Reading side-chain swaps in a minibinder

The target is a helix-turn-helix transcriptional regulator from Enterobacterales: MKISEKLRAIRKAEGLTQKKFCELSGLALSSLKNYEGGHKEPGLQIVKQVVNTPLFKKYTLWIMTDEIAPESGQISPVVAHSGPEETTSSHSGRKTG

The starting design is an 83-residue minibinder: MDPEEEFEILKDIVRILVRQILKGAASASVVKALLRIVKKLFKKLKKKMGDSERKEEVEEFLRDFEAEMREIIEKLEKKEKKK

Predicted starting complex, target first:
């Protein structure tokens, strides 16, 4: 997966517009548009800037290596989107209804 | 991209990653995996470096990083075994 595609996947998984993604990360909007439009690939400087953003730090391992460590809070957009497959709460009987 | 510039950027990204993993409820096994991954990333960087001068800086960083991570792993293993 190209870094440009990974950035787009992260943005979509967080439910962000391009403008909001740039506001949080400090990227120029024109740069992100070029990355997502396939006109330019982001370098490691851009990767560093994105992962230095608090909301996106959880994707750092995945961006760099395609690996995840969910037990340590490092996930991919697929894991963020899918969520844990199982569980209703293990809370005892606090159901409304 | 210039490998020396890449080295500086990769060090910064690793610093972010280490901080994030240790902030979470990190296990010894996850920190061991982090160490393996960082070694792999920097081995790739060393291959891009044709000049042995900069390879020595990468090797020094990796030695220091490994020592730091193994100290953390030891502390985590003690905590995990006490439980």
């Amino acid at each position: 997966m190209k870094i440009s595609e990974k950035l787009r996947a992260i943005r979509k998984a967080e439910g962000l517009t391009q403008k909001k993604f740039c506001e949080l990360s400090g990227l120029a909007l024109s740069s992100l548009k070029n990355y997502e439009g396939g006109h330019k690939e982001p370098g490691l400087q851009i990767v560093k800037q994105v992962v230095n953003t608090p909301l996106f730090k959880k994707y750092t391992l995945w961006i760099m290596t395609d690996e995840i460590a969910p037990e340590s809070g490092q996930i991919s957009p697929v894991v963020a989107h899918s969520g844990p497959e199982e569980t209703t709460s293990s809370h005892s009987g606090r159901k409304t209804g | 991209m210039d490998p020396e510039e890449e080295f500086e950027i990769l060090k910064d990204i690793v610093r972010i990653l280490v901080r994030q993993i240790l902030k979470g409820a990190a296990s010894a096994s996850v920190v061991k995996a982090l160490l393996r991954i960082v070694k792999k990333l920097f081995k790739k960087l060393k291959k891009k470096m044709g000049d042995s001068e900069r390879k020595e800086e990468v090797e020094e960083f990796l030695r220091d990083f490994e020592a730091e991570m193994r100290e953390i792993i030891e502390k985590l293993e003690k905590k995990e075994k006490k439980k």

The site is mostly helical. The binder's first helix lies along target L44, Q45, K48, V51 and N52 and reaches K57, L61, M64, S72 and Q74. Its second helix meets the target around L61, T65 and E67. All structures and binding outcomes here are computed, and none is measured.

Each step swaps binder residues in the parent sequence, the best design so far. Swaps carry forward only when the step improves predicted binding.

Step 1 makes L10→Y, D12→E and K40→M. L10 rests on target L44, D12 forms a salt bridge with target K48, and K40 grazes target E67. Is predicted binding tighter, looser or the same?

Result: Looser. Y10 and E12 keep the same partners, while M40 has no lasting contact. These contacts do not explain the loss or single out a swap.

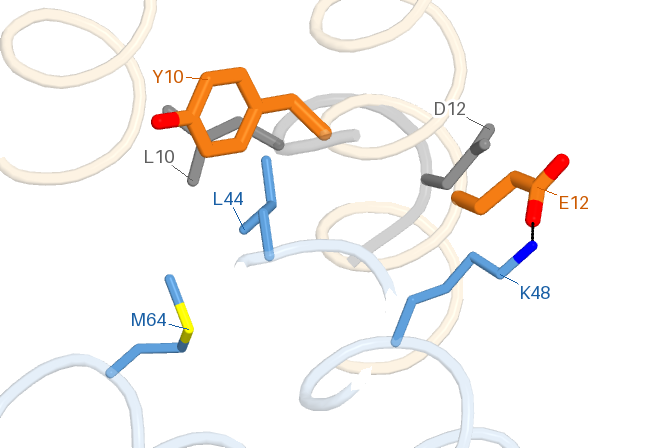
L10→Y and D12→E beside target L44, K48 and M64, with old side chains gray, new ones orange and target residues blue. Each close-up shows one of several predicted models, with close polar atoms joined by dashes; only those that persist from model to model count as bonds in the text.

Step 2 makes E5→R and I13→T. E5 has no steady partner, and I13 sits against target K48 and M64. Is this variant predicted to bind worse than the parent sequence?

Result: Yes, far worse. The binder can no longer be placed reliably on the target. A smaller, polar threonine probably weakens hydrophobic packing at position 13, though R5 may contribute.

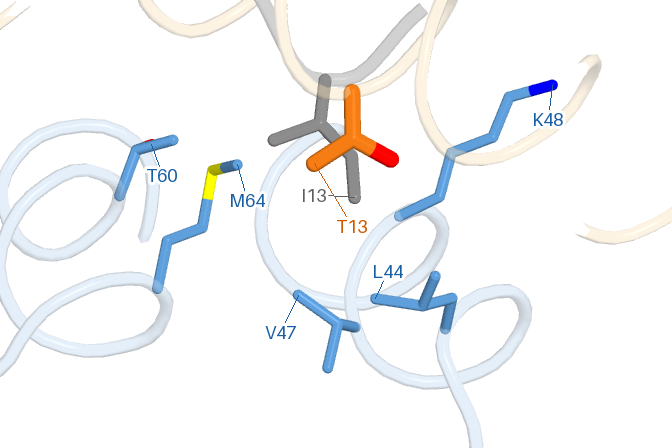
I13→T among target L44, V47, K48, T60 and M64.

Step 3 makes I21→M, late in the first helix, where isoleucine meets target loop residues S72 and Q74. Does the swap damage predicted binding?

Result: It doesn't; predicted binding improves, and M21 joins the parent sequence. Methionine keeps both partners. Binder L41 gains target M64, while binder V30 and I37 lose target E71 and T65, respectively. A flexible, unbranched side chain may settle more easily against this loop.

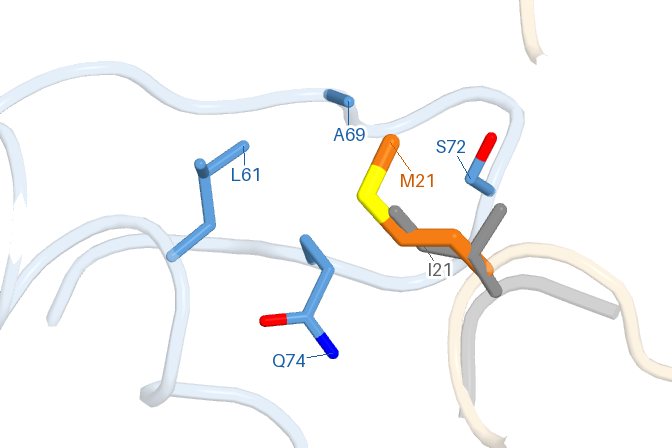
I21→M near target L61, A69, S72 and Q74.

Step 4 makes E6→I, I9→Q and L41→I. E6 touches target L44, I9 spans target L44, Q45 and K48, and L41 meets target M64 and T65. Does the modelled complex tighten or loosen?

Result: It loosens greatly. I6 stays on target L44 and Q9 hydrogen-bonds to target K48, but I41 only skims its partners. Binder R36 and K40 lose their salt bridges to target E67. Poorer seating of the second helix is a plausible cause.

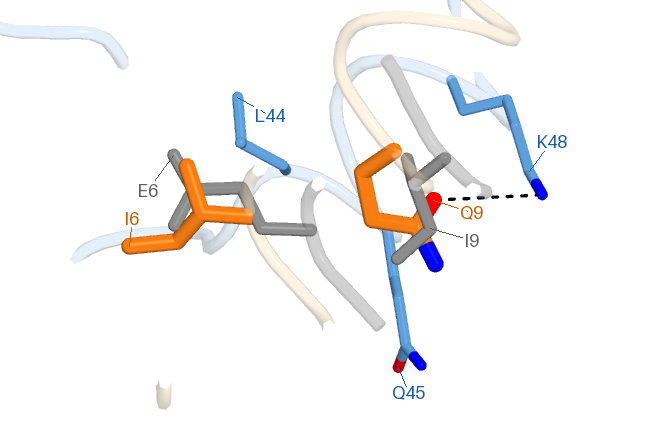
I9→Q and E6→I beside target L44, Q45 and K48.

Step 5 makes I9→A and K40→R. I9 lies against target L44, Q45 and K48, and K40 pairs with target E67. What is your verdict on predicted binding: tighter, looser or the same?

Result: Tighter, and both swaps carry forward. A9 still touches target L44 and Q45, and R40 keeps the salt bridge. Binder I13 gains target L44, and binder M21 gains target L61. Alanine may let the helix sit closer, or arginine may suit the acidic partner better; their effects are not separated.

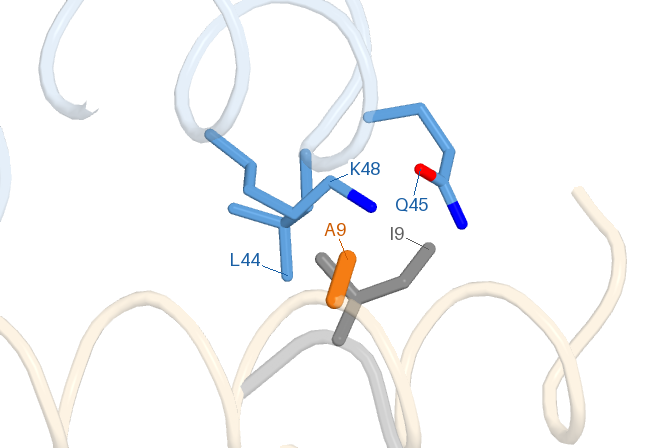
I9→A beside target L44, Q45 and K48.

Step 6 makes A9→S and I16→Y. A9 meets target L44 and Q45, and I16 rests on target V51 and N52. Is the variant expected to bind worse than the parent sequence?

Result: Yes, much worse, with no dependable bound arrangement. Tyrosine may be too bulky here, and serine is more polar and less helix-favoring than alanine. Either could be responsible.

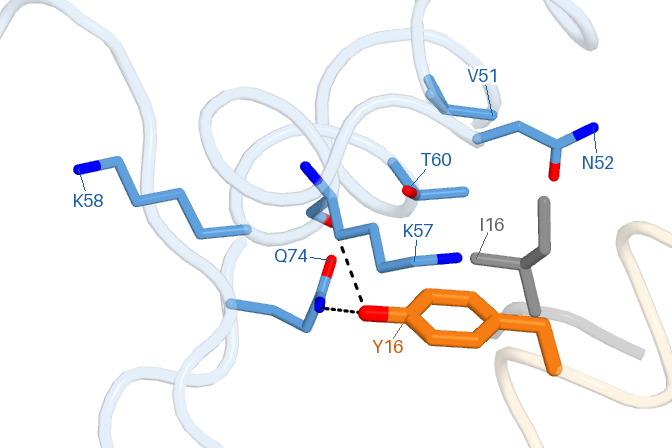
I16→Y near target V51, N52, K57 and T60.

Step 7 makes A9→T and R40→K. A9 sits against target L44 and Q45, while R40 pairs with target E67. Do these swaps harm predicted binding?

Result: They do; predicted binding suffers. T9 reaches target K48 and hydrogen-bonds to target Q45, but K40 loses the salt bridge and binder M21 leaves target L61. The added hydrogen bond apparently cannot repay those losses.

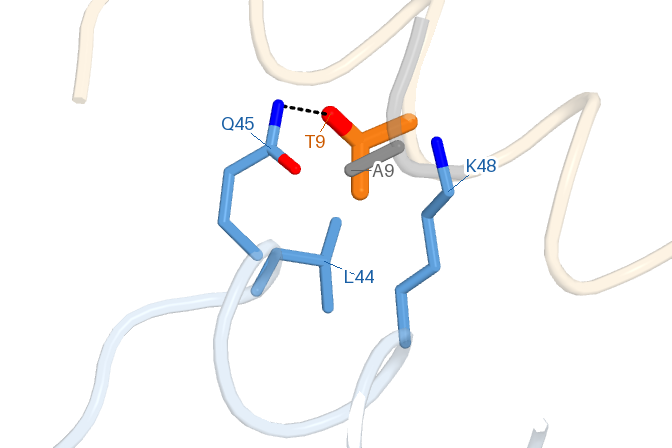
A9→T beside target L44, Q45 and K48.

Step 8 makes E6→D, A9→G and L10→N. E6 touches target L44, A9 meets target L44 and Q45, and L10 brushes target L44 and M64. In the model, does the complex tighten or loosen?

Result: It loosens greatly. D6 and N10 make only glancing contact, and G9 has no steady partner. Binder I13, M21 and L41 lose target L44, L61 and M64, respectively. All three new residues favor helices less, so the first helix may lose both stability and nonpolar surface.

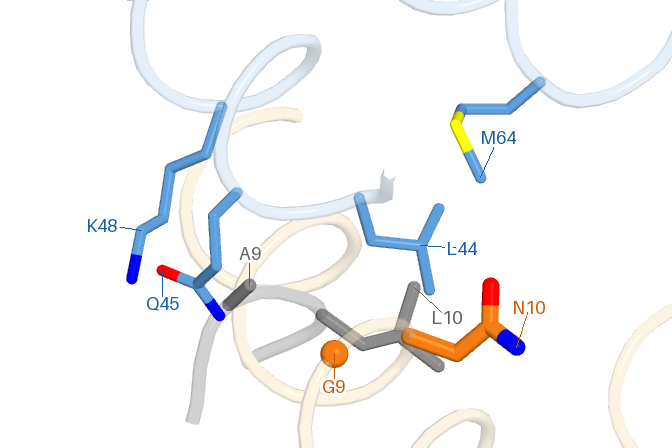
A9→G and L10→N near target L44, Q45, K48 and M64.

Step 9 makes Q20→I in the first helix, where glutamine lies against target K57. Is predicted binding tighter, looser or the same?

Result: Far looser. I20 keeps target K57 and adds target Q74, but binder L17 loses its contact with that same Q74. A branched, nonpolar side chain probably fits these polar surroundings poorly and may displace its neighbor.

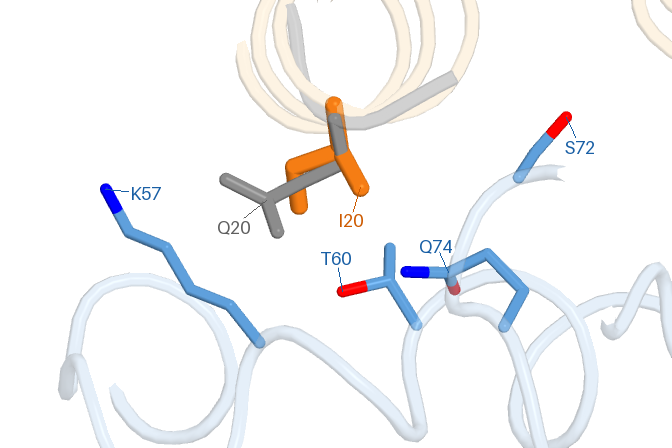
Q20→I among target K57, T60, S72 and Q74.

Step 10 makes G24→K in a loop, with A33→Y and K44→R in the second helix. None of the old residues holds a steady target contact. Is the variant predicted to bind worse than the parent sequence?

Result: No, better, and all three swaps carry forward. Y33 rests on target L61 and hydrogen-bonds to target E67, while binder I37 regains target T65. R44 grazes target M64, and K24 stays free. Tyrosine is the likeliest contributor, with a ring for the leucine and a hydroxyl for the glutamate, but it is not tested alone.

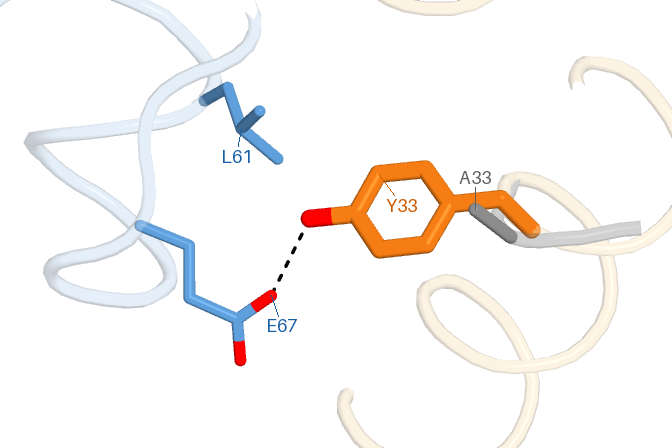
A33→Y beside target L61 and E67.

Step 11 makes I16→N and A25→L. I16 sits on target V51 and N52, and loop residue A25 skims target E71 and S72. Does the pair damage predicted binding?

Result: It doesn't; predicted binding is about the same. N16 hydrogen-bonds to target N52, and binder Q20 bonds to target Q74 and the backbone of target K57. L25 remains marginal. The polar contacts may offset the lost packing.

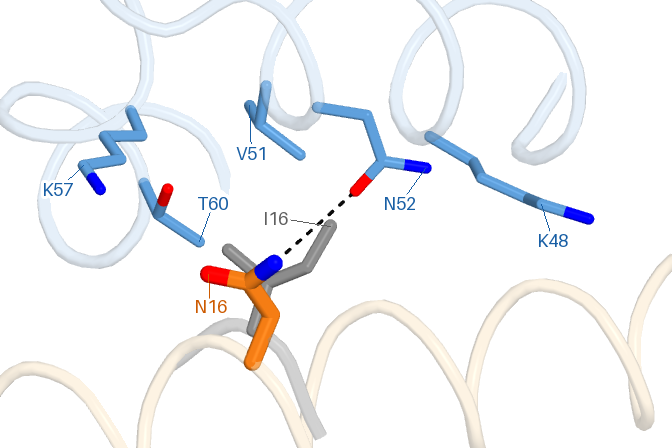
I16→N near target V51, N52 and K57.

Step 12 makes A25→L alone, where alanine lightly touches target E71 and S72. Does the modelled complex tighten or loosen?

Result: Neither; it is essentially unchanged. L25 finds no lasting partner, so its extra nonpolar surface seems to go unused.

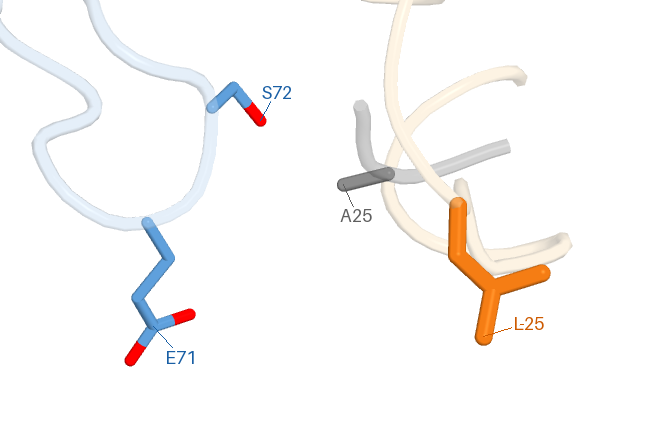
A25→L near target E71 and S72.

Step 13 makes K43→Y in the binder's second helix, where lysine has no steady target contact. What is your verdict on predicted binding: tighter, looser or the same?

Result: About the same. Y43 also stays clear of the target, presumably leaving its ring nothing to cover.

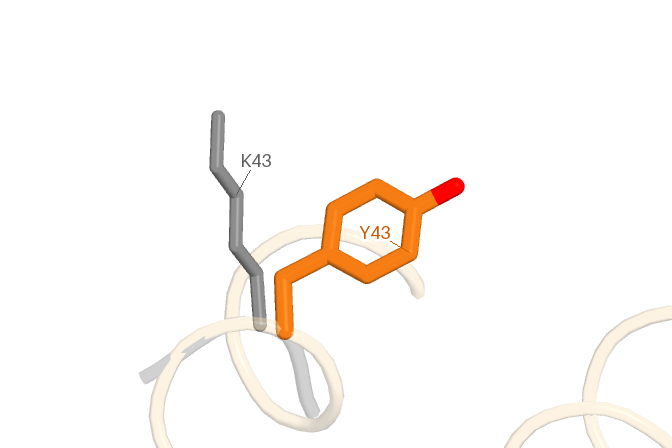
K43→Y, with no target residue close enough to be drawn.

Step 14 makes D2→T, L10→F and I16→N. D2 has no regular partner, L10 touches target L44, and I16 meets target V51 and N52. Is the variant expected to bind worse than the parent sequence?

Result: Yes, worse. T2 stays free, F10 adds target M64, and N16 hydrogen-bonds to target N52 and the V51 backbone. However, binder D12 loses its salt bridge to target K48, and binder I37 leaves target L61. Since N16 is tolerated in step 11, the bulky F10 is the main suspect.

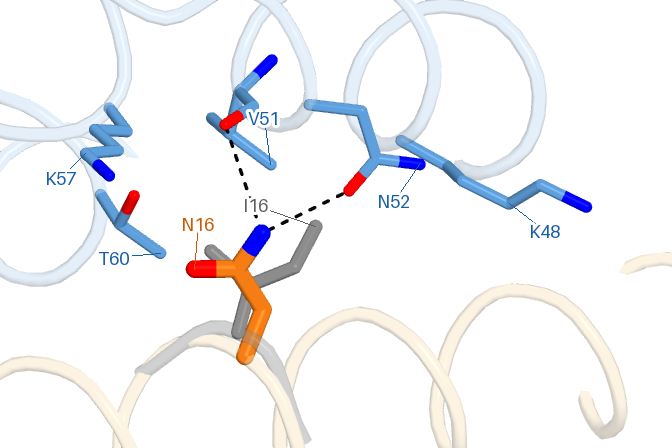
I16→N near target K48, V51, N52 and K57.

Step 15 makes E6→R and K82→A. E6 lies against target L44 and hydrogen-bonds to its backbone, while K82, in the third helix, is off the interface. Do the swaps hurt predicted binding?

Result: They don't; predicted binding holds about steady. R6 touches target L44 without the hydrogen bond, binder L10 and I13 lose that leucine, and A82 stays free. Tolerance of a reversed charge suggests that charge matters little at position 6.

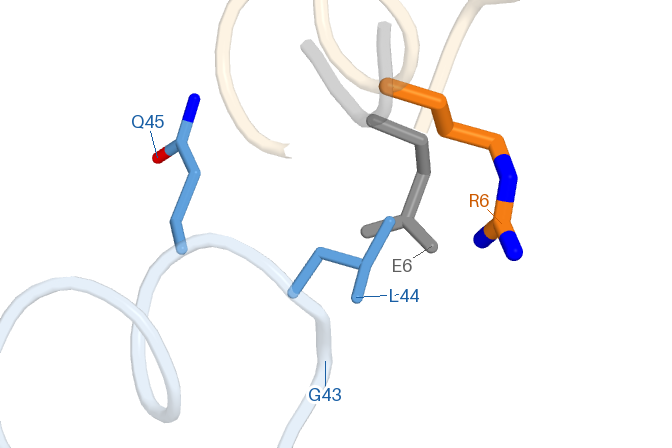
E6→R beside target G43, L44 and Q45.

Step 16 makes E4→M, I37→V and E57→A. Of the old binder residues, only I37 has steady contacts, with target L61 and T65. In the model, does the complex tighten or loosen?

Result: Neither, to any clear degree. V37 keeps target L61 but loses T65, and M4 and A57 stay off the interface. A shorter hydrophobic side chain appears sufficient at position 37.

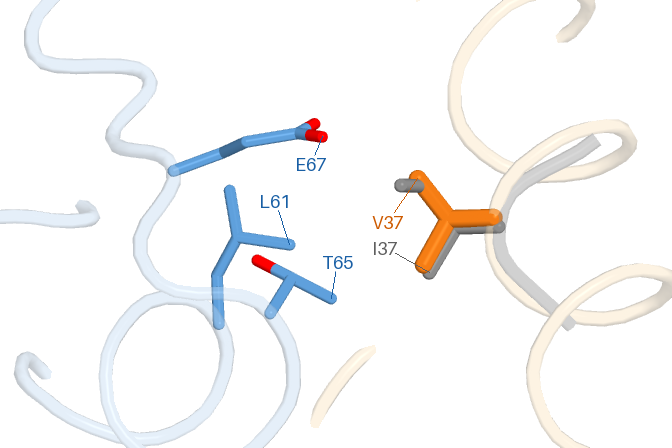
I37→V beside target L61, T65 and E67.

Step 17 makes I16→N alone, where isoleucine covers target V51 and N52. Is predicted binding tighter, looser or the same?

Result: About the same. N16 only brushes the target, while binder Q20 again hydrogen-bonds to target Q74 and the K57 backbone. This supports the idea that neighboring polar contacts make up for lost packing.

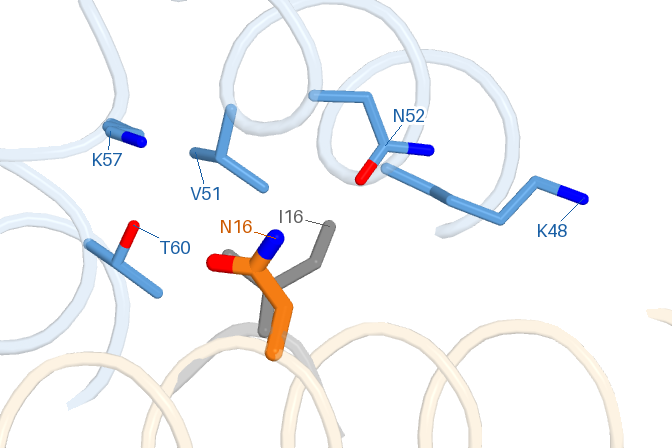
I16→N near target V51, N52, K57 and T60.

Step 18 makes E6→M, where glutamate rests on target L44 and bonds to its backbone. Is the variant predicted to bind worse than the parent sequence?

Result: No, it is roughly equivalent. M6 keeps the packing without the hydrogen bond, and binder L10 and I13 lose target L44. As with arginine, covering the leucine seems to be enough here.

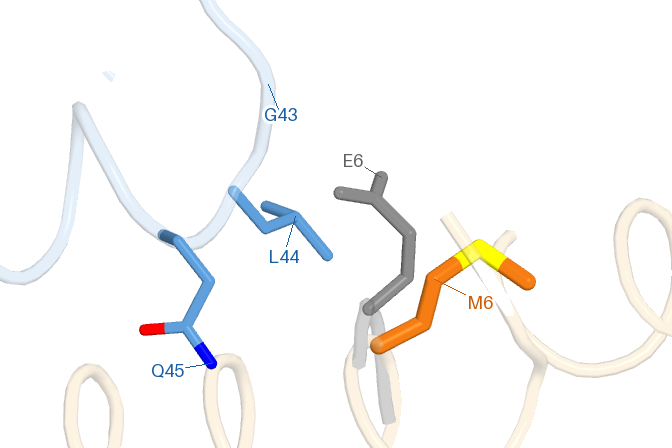
E6→M beside target G43, L44 and Q45.

The best design comes from step 10 and carries I9→A, I21→M, G24→K, A33→Y, K40→R and K44→R. It is predicted to bind far better than the start, with a confidently modelled interface.

Its sequence is: MDPEEEFEALKDIVRILVRQMLKKAASASVVKYLLRIVKRLFKRLKKKMGDSERKEEVEEFLRDFEAEMREIIEKLEKKEKKK

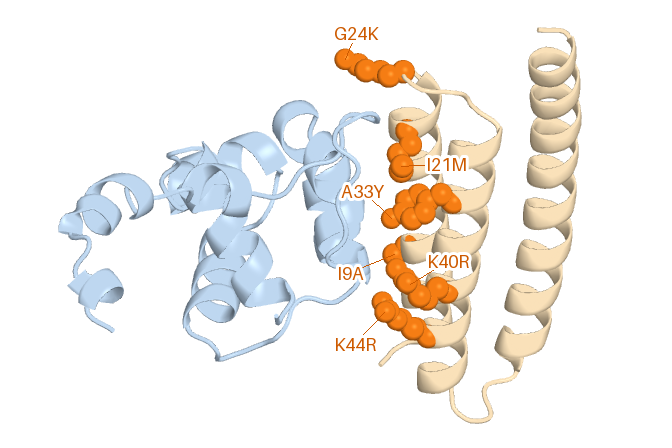
The final complex, with the target pale blue, the binder pale orange and side chains that differ from the start as orange spheres.

The predictions favor a hydrophobic binder face over target L44, L61 and M64, supplied by A9, L10, I13, L17 and M21 in the first helix and Y33, I37 and L41 in the second. Flexible methionine at 21 is the only gain shown by a lone swap. Small alanine at 9 and aromatic tyrosine at 33 are favored in combination with other changes.

Around that face, the predictions favor polar partners: acidic binder D12 for target K48, binder Q20 beside target K57, and binder R40 and the Y33 hydroxyl for target E67. There is room for arginine or methionine at binder position 6, asparagine at 16 and valine at 37, while added bulk at 25 or 43 brings no predicted benefit.

The clearest swap to avoid is Q20→I. Glycine or polar residues at binder position 9, aromatic rings or asparagine at 10, threonine at 13, tyrosine at 16 and isoleucine at 41 also accompany weaker predicted binding, although each appears only alongside other swaps.